Antibody variants against translation initiation factor IF-1

Target, IF-1: MKDNVIVVEGEVIENLPNTLFKVKLFNSEKVILCYLSGKMRKNYIKILPGDKIRAEITPYDLNRGRIVYRI

Starting antibody Fv, numbered sequentially along each chain: VH: QVQLVQSGAEVKKPGSSVKVSCKASGGTNKYYSVSWVRQAPGQGLEYLGYILMYFLSSNYNEKFKGRVTITADKSTSTAYMELSSLRSEDTAVYYCARRDTPKRRGKEQLLVWGQGTMVTVSS VL: DVVMTQSPLSLPVTLGQPASISCRSSQSLVDVDGDNMLNWFQQRPGQSPRRLIYKASNRASGVPDRFSGSGSGTDFTLKISRVEAEDVGVYYCMQDYDIIDTFGQGTKLEIK

Modelled complex:
Amino acid sequence: MKDNVIVVEGEVIENLPNTLFKVKLFNSEKVILCYLSGKMRKNYIKILPGDKIRAEITPYDLNRGRIVYRI
Amino acid sequence: QVQLVQSGAEVKKPGSSVKVSCKASGGTNKYYSVSWVRQAPGQGLEYLGYILMYFLSSNYNEKFKGRVTITADKSTSTAYMELSSLRSEDTAVYYCARRDTPKRRGKEQLLVWGQGTMVTVSS
Amino acid sequence: DVVMTQSPLSLPVTLGQPASISCRSSQSLVDVDGDNMLNWFQQRPGQSPRRLIYKASNRASGVPDRFSGSGSGTDFTLKISRVEAEDVGVYYCMQDYDIIDTFGQGTKLEIK
């Protein structure tokens, strides 16, 4: 578990412009707006609706997450 | 100073369910998770799953395949773990543990354990 | 799942002597920031677990400096420089690299 972030997992429900994604957190009604980590962008990782992902959320913006891993 | 207080010991018959509570007090941080870990007599620690209190998002160890449900009531700062279809091998002490998102970069993540709840499954 | 394997599982030690416990993971525990996501816990008889070490080598608040952690990747070690009577208990490594934590089997430390 990383310092100063909340680690979450969820399912991508919609791809949006500018490489953004709506992600529904597992077993929750919460939907957040996620973007790829720099590492995933450099590795050309593609995310599609239905994919399960892990993201990091900071306490400073609880509605946005940085995707760090595709499950 | 955060404290976790769990509900009291339970004796259950095989096939029934148990629900253990874990109430947090003494803290101001609302961005924390509550994890559940069990320990059968004389055995090691086994992770069941967690809930993120702010988001009410949970995830479970696949070993328990639909028998465990973790929920929470944000208004009372209380997490719950329910285990269904109980078997004798579910006899264990059940712990809750709270992890807080650190408020400053590089700080140690706060980790506090509950006192444990003995659940005994016998006929 | 990340499998954590400890050795030894039983560790009799003479008071005042050093002790060493090994932990191996089935995959690397190094995260995107280069941190080793490995923890060590102590469980004294009849008590809840207590964290000793986080991120492989950082001593948790209030833990005596005779406890130290080392290692990286898949191989980790907990050391106690001089075992005291209060150190009796079971020691667990635990990975928090994956969102579902996993524990080693535990190492029972006893005074012989």

All structures and shifts in binding here come from computation, not experiment.

1. What does R to P at position 105 of VH do, where the arginine has no steady target contact? Result: Predicted binding is about unchanged, so the starting design remains the template, the best so far. The proline only grazes target N4, and VL D33 gains a salt bridge to target R66.

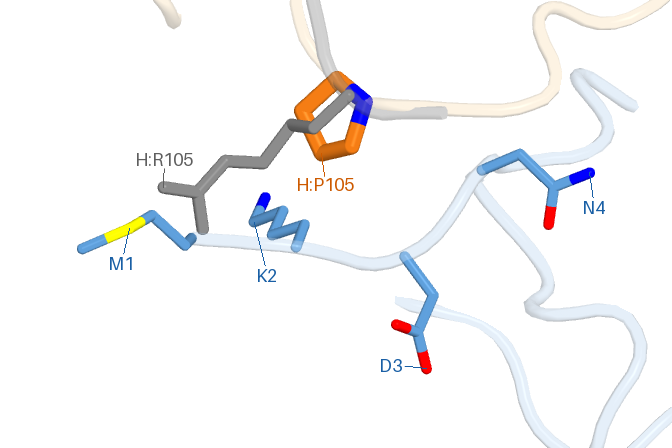
VH R to P at position 105 near target K2, D3 and N4, with the old side chain gray, the new orange and the target blue. Dashes in these pictures mark polar contacts in a single prediction; the description keeps to bonds found in a majority of the models.

2. VH S57 touches target L25 and hydrogen-bonds to the target F26 backbone, while VL D31 pairs with target K2. What follows from S to T at VH position 57 and D to S at VL position 31? Result: The modelled interaction gets much weaker. No reliable pose emerges, so contacts cannot show which change is responsible.

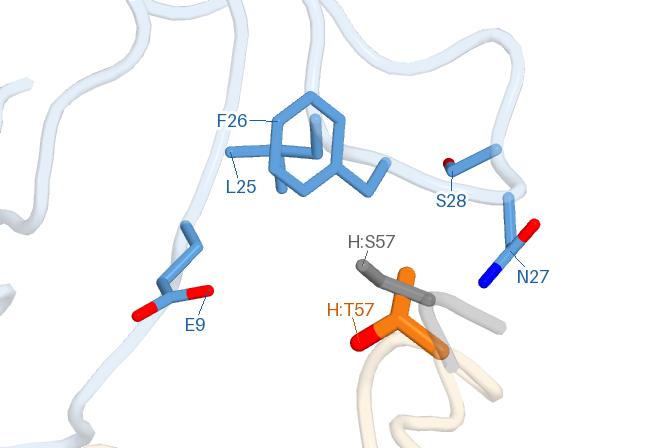
VH S to T at position 57, near target L25 and F26.

3. VH Y31 rests on target I6 and P59, while VL D96 has no steady partner. What about Y to H at VH position 31 with D to Y at VL position 96? Result: Predicted binding stays about level. The pose shifts, with the histidine meeting target L62 and the new tyrosine's backbone bonding to target M1. New contacts may offset lost ones.

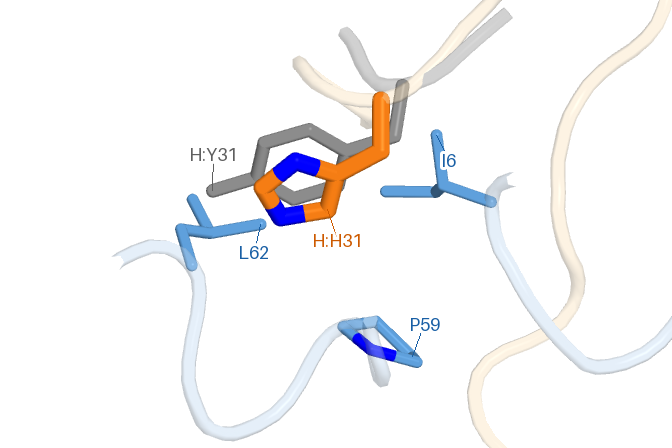
VH Y to H at position 31, with target I6, P59 and L62.

4. How does S to E at VH position 57 fare, replacing the serine against target L25 and F26? Result: Predicted binding is greatly reduced. The mutant has no dependable pose; a long, charged side chain probably fits poorly so near the target backbone.

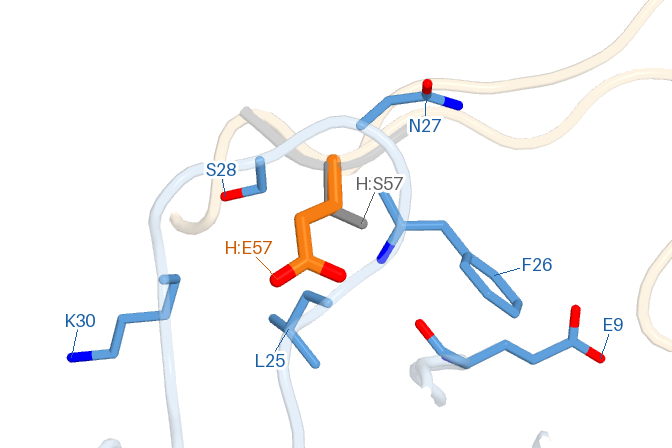
VH S to E at position 57, near target E9, L25 and F26.

5. VH P102 lies against target D3. What does P to Y at position 102 do? Result: The modelled interaction gets much stronger, and this mutant becomes the template. The tyrosine hydrogen-bonds to target N4 and presses against N4, I6 and P59. Its neighbours VH T101 and K103 gain backbone hydrogen bonds to target V7 and V5, respectively. Removing the rigid proline may free the loop to pair with this stretch.

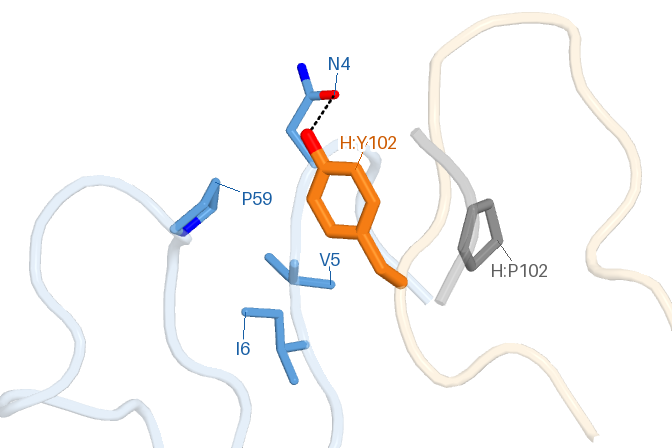
VH P to Y at position 102, with target N4, I6 and P59.

6. VH S57 bonds to target F26, VH S58 to target F26 and N27, and VH R105 pairs with target D3; VL V32 touches target K39 and V68. What if VH takes S to T at position 57, S to A at 58 and R to K at 105, and VL takes V to I at 32? Result: Predicted binding falls sharply, leaving no trustworthy pose. Position 57 is a suspect, given mutants 2 and 4.

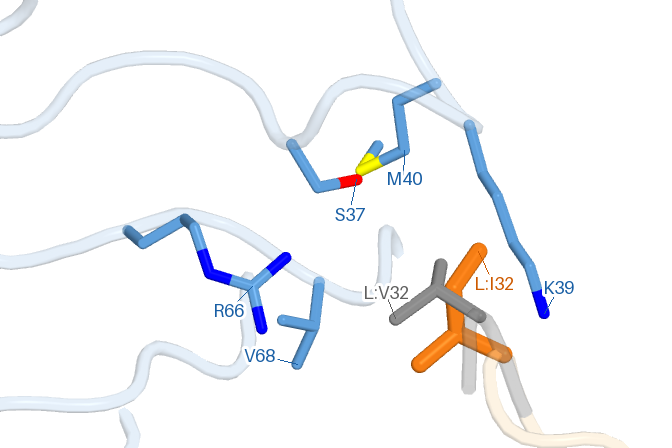
VL V to I at position 32, near target K39 and V68.

7. Neither VH M53 nor VH Q109 steadily contacts the target. What comes of M to L at position 53 with Q to S at 109? Result: The modelled interaction is far weaker. The new serine reaches target D3, but the pose shifts, breaking hydrogen bonds from VH Y50 and S57 to target E9 and F26. These positions may support the loops indirectly.

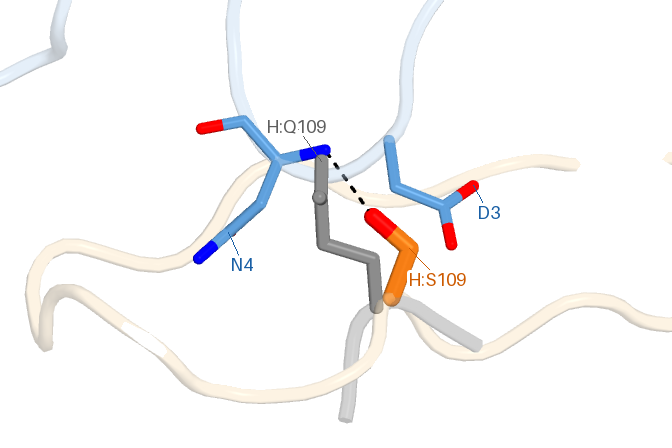
VH Q to S at position 109, with target D3 and N4.

8. VH N59 touches target F26, and VH Q109 has no steady partner. VL D33 engages target M1 and R66, while VL I99 nestles among target E9, F26, K52, I53, Y69 and I71. What about N to V at position 59 and Q to I at 109 in VH, with D to L at 33 and I to R at 99 in VL? Result: Predicted binding is greatly reduced. The valine keeps target F26, but the leucine loses its partners, the arginine retains only target I71, and backbone pairing with target V5 and V7 disappears. Arginine plausibly suits the partly hydrophobic patch poorly, though its effect is not isolated.

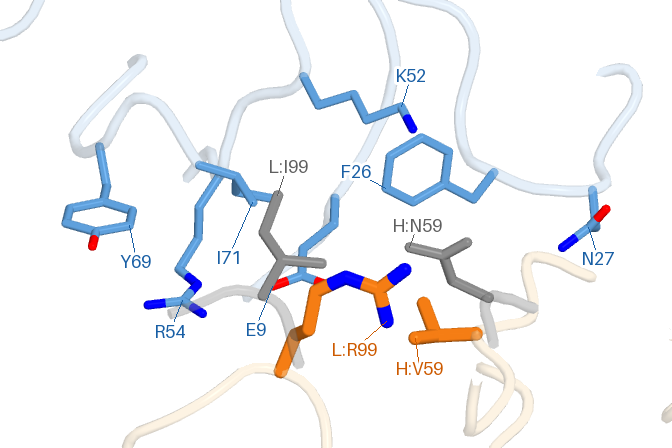
VL I to R at position 99 and VH N to V at 59, near target F26, Y69 and I71.

9. VH Y102 contacts target N4, I6 and P59, and VL D33 contacts target M1 and R66. What happens with Y to L at VH position 102 and D to T at VL position 33? Result: Predicted binding hardly moves. The leucine touches only target N4 and the threonine nothing steadily, suggesting that neither original side chain is essential.

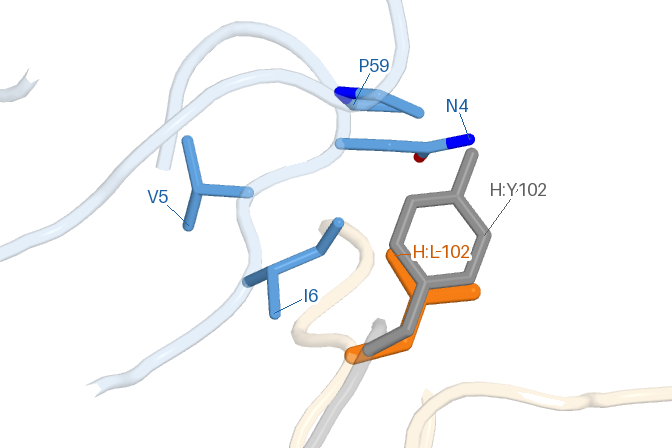
VH Y to L at position 102, with target N4, I6 and P59.

10. What does D to F at VL position 33 do, where the aspartate bonds to target M1 and R66 near the like-charged target E56? Result: The modelled interaction gets weaker. The ring settles on target V68, while VL D98 and I99 lose contacts with target Y69. Since threonine is tolerated, hydrophobic bulk may be the problem.

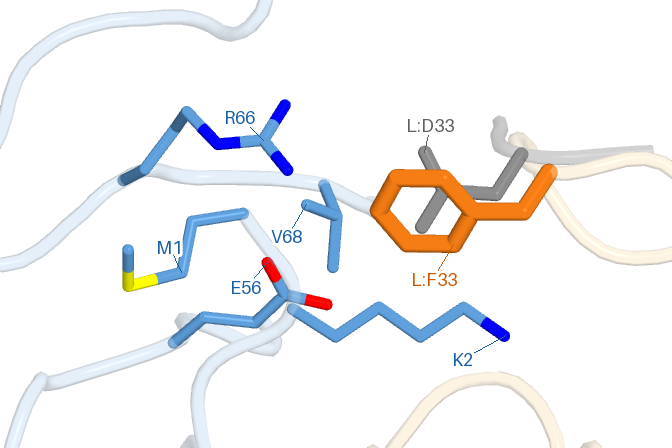
VL D to F at position 33, near target E56, R66 and V68.

11. VH Y102 hydrogen-bonds to target N4, and VH R105 forms a salt bridge with target D3. How do Y to F at position 102 and R to S at 105 fare? Result: Predicted binding is essentially unchanged. The phenylalanine covers target N4, V5, I6 and P59, and the serine just brushes D3. Both polar links appear dispensable.

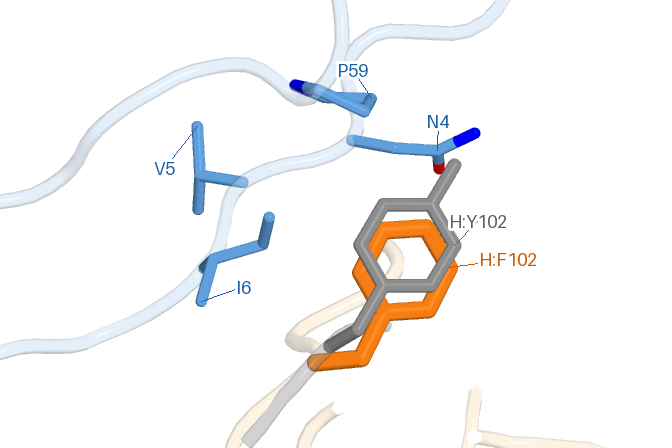
VH Y to F at position 102, with target N4, V5, I6 and P59.

12. VH S58 bonds through its backbone to target F26 and N27, while VH L111 has no steady target contact. What about S to T at position 58 with L to Y at 111? Result: Predicted binding is improved, and both changes enter the template. The threonine adds a hydrogen bond to target N27, while the tyrosine finds no steady partner. Either that bond or an indirect effect of the tyrosine could be responsible.

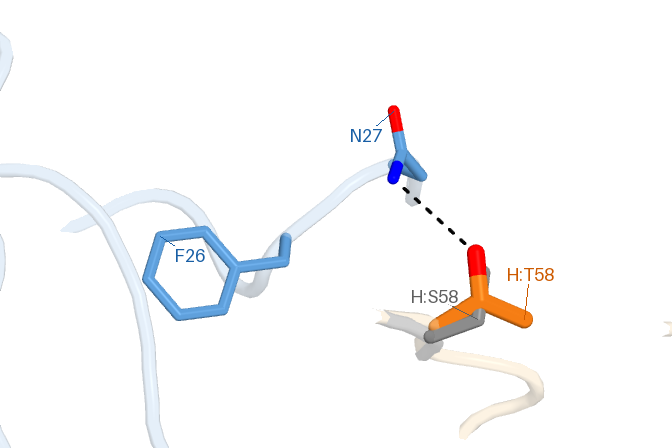
VH S to T at position 58, with target F26 and N27.

13. What does R to P at VH position 105 do in this template, where the arginine pairs with target D3? Result: The modelled interaction gets weaker. The proline lies along target K2, D3 and N4 without the salt bridge. Mutant 11 tolerates losing that bridge, so the contacts do not fully explain the decline.

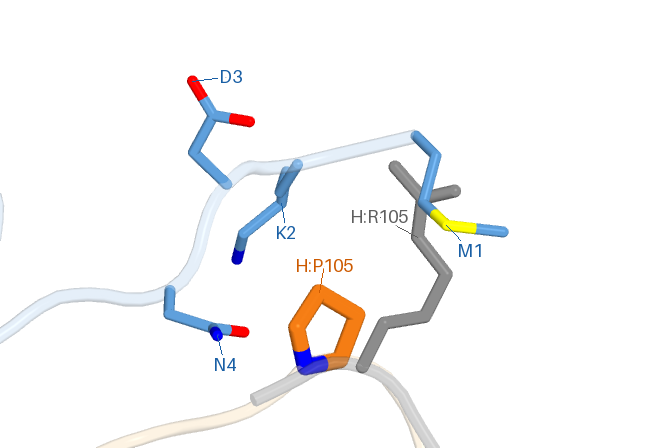
VH R to P at position 105, near target K2, D3 and N4.

14. VH T58 bonds to target F26 and N27, VH R99 has no steady partner, VH R105 pairs with target D3, and VL D98 bonds to target R54 and Y69. What if VH takes T to S at position 58, R to K at 99 and R to P at 105, and VL takes D to N at 98? Result: The modelled interaction gets stronger, making this mutant the template. The serine gives up the extra bond to target N27, the lysine makes no steady contact, the proline sits as in mutant 13, and the asparagine keeps both bonds. These contacts leave the gain unexplained.

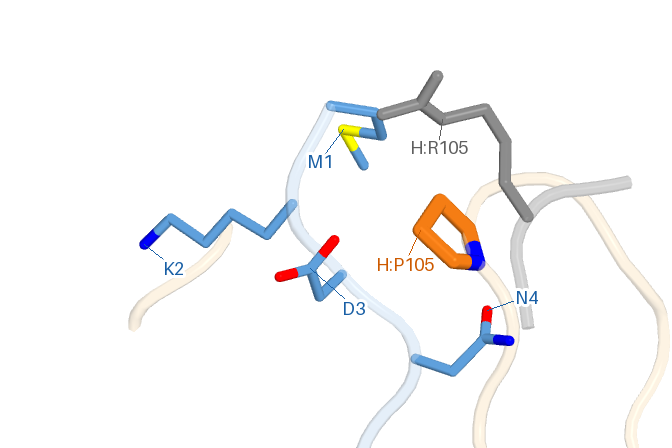
VH R to P at position 105, beside target M1 through N4.

15. VH S57 and S58 bond to target F26, while VL Y97 and N98 engage target R54 and Y69. What follows from S to T at position 57 and S to G at 58 in VH, with Y to V at 97 and N to D at 98 in VL? Result: Predicted binding drops steeply. The first three positions keep their bonds, but the aspartate loses both, and VL I99 slips off target I53 and Y69. Earlier templates accommodate that aspartate, so the cause may be the combination or, again, the threonine.

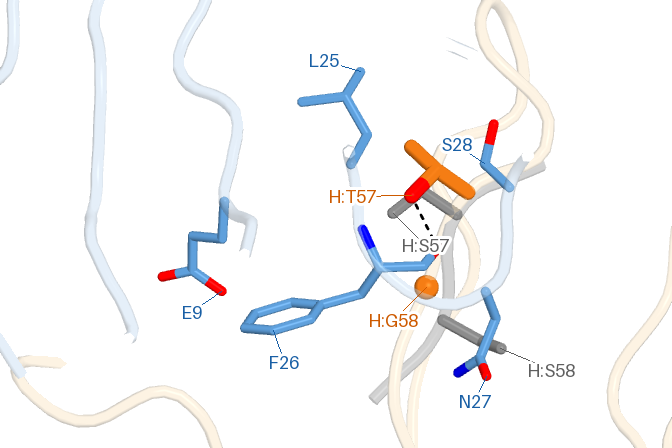
VH S to T at position 57 and S to G at 58, near target L25, F26 and N27.

16. VH T101 pairs with the target V7 backbone, and VH P105 rests on target K2, D3 and N4. What comes of T to G at position 101 with P to K at 105? Result: The modelled interaction is much weaker. The glycine keeps the backbone bond, while the lysine scarcely reaches target D3. Both changes could make the loop too flexible.

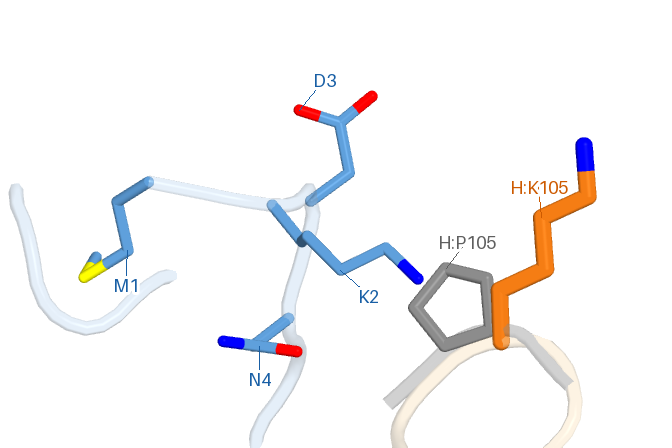
VH P to K at position 105, near target K2, D3 and N4.

17. VL D33 now sits near target E56, and VL Y97 contacts target R54 and Y69. How do D to L at position 33 and Y to K at 97 fare? Result: Predicted binding is reduced. The leucine skims target K39 and E56, and the lysine keeps the tyrosine's contacts. Hydrophobic bulk at 33 or the lost ring at 97 may outweigh any relief of charge repulsion.

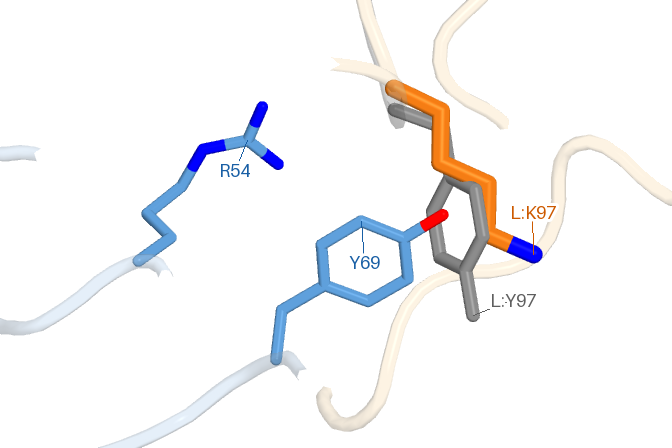
VL Y to K at position 97, with target R54 and Y69.

The best design overall is mutant 14: VH: QVQLVQSGAEVKKPGSSVKVSCKASGGTNKYYSVSWVRQAPGQGLEYLGYILMYFLSSNYNEKFKGRVTITADKSTSTAYMELSSLRSEDTAVYYCARKDTYKRPGKEQLYVWGQGTMVTVSS VL: DVVMTQSPLSLPVTLGQPASISCRSSQSLVDVDGDNMLNWFQQRPGQSPRRLIYKASNRASGVPDRFSGSGSGTDFTLKISRVEAEDVGVYYCMQDYNIIDTFGQGTKLEIK

Its predicted binding is greatly improved over the start, with a confidently modelled interface. It carries R to K at position 99, P to Y at 102, R to P at 105 and L to Y at 111 in VH, and D to N at 98 in VL.

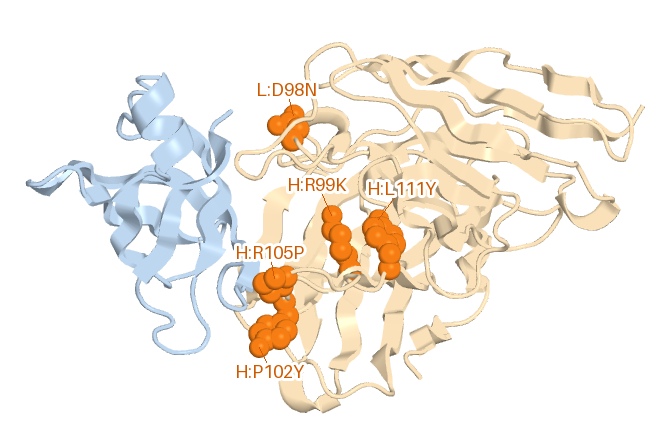
The final complex, with the target pale blue, the binder pale orange and side chains that differ from the start as orange spheres.

Against IF-1, the predictions favor backbone pairing supported by hydrophobic packing. VH 101 and 103 pair with target V7 and V5, with tyrosine, phenylalanine or leucine between them rather than proline. Target F26 and N27 suit a small serine at VH 57 and serine or threonine at 58. VH F55, never varied, lays its ring against target V8, L25, K30 and I57. In VL, the hydrophobic I99 covers the patch around target F26, I53 and Y69, while the aromatic Y97 and polar N98 hold target R54 and Y69.

The predictions disfavor glutamate at VH 57 and phenylalanine at VL 33. On evidence from combined changes only, they also caution against threonine at VH 57, glycine at VH 101, leucine at VL 33 and arginine at VL 99. Proline at VH 105 depends on the surrounding sequence and needs judging afresh in each template.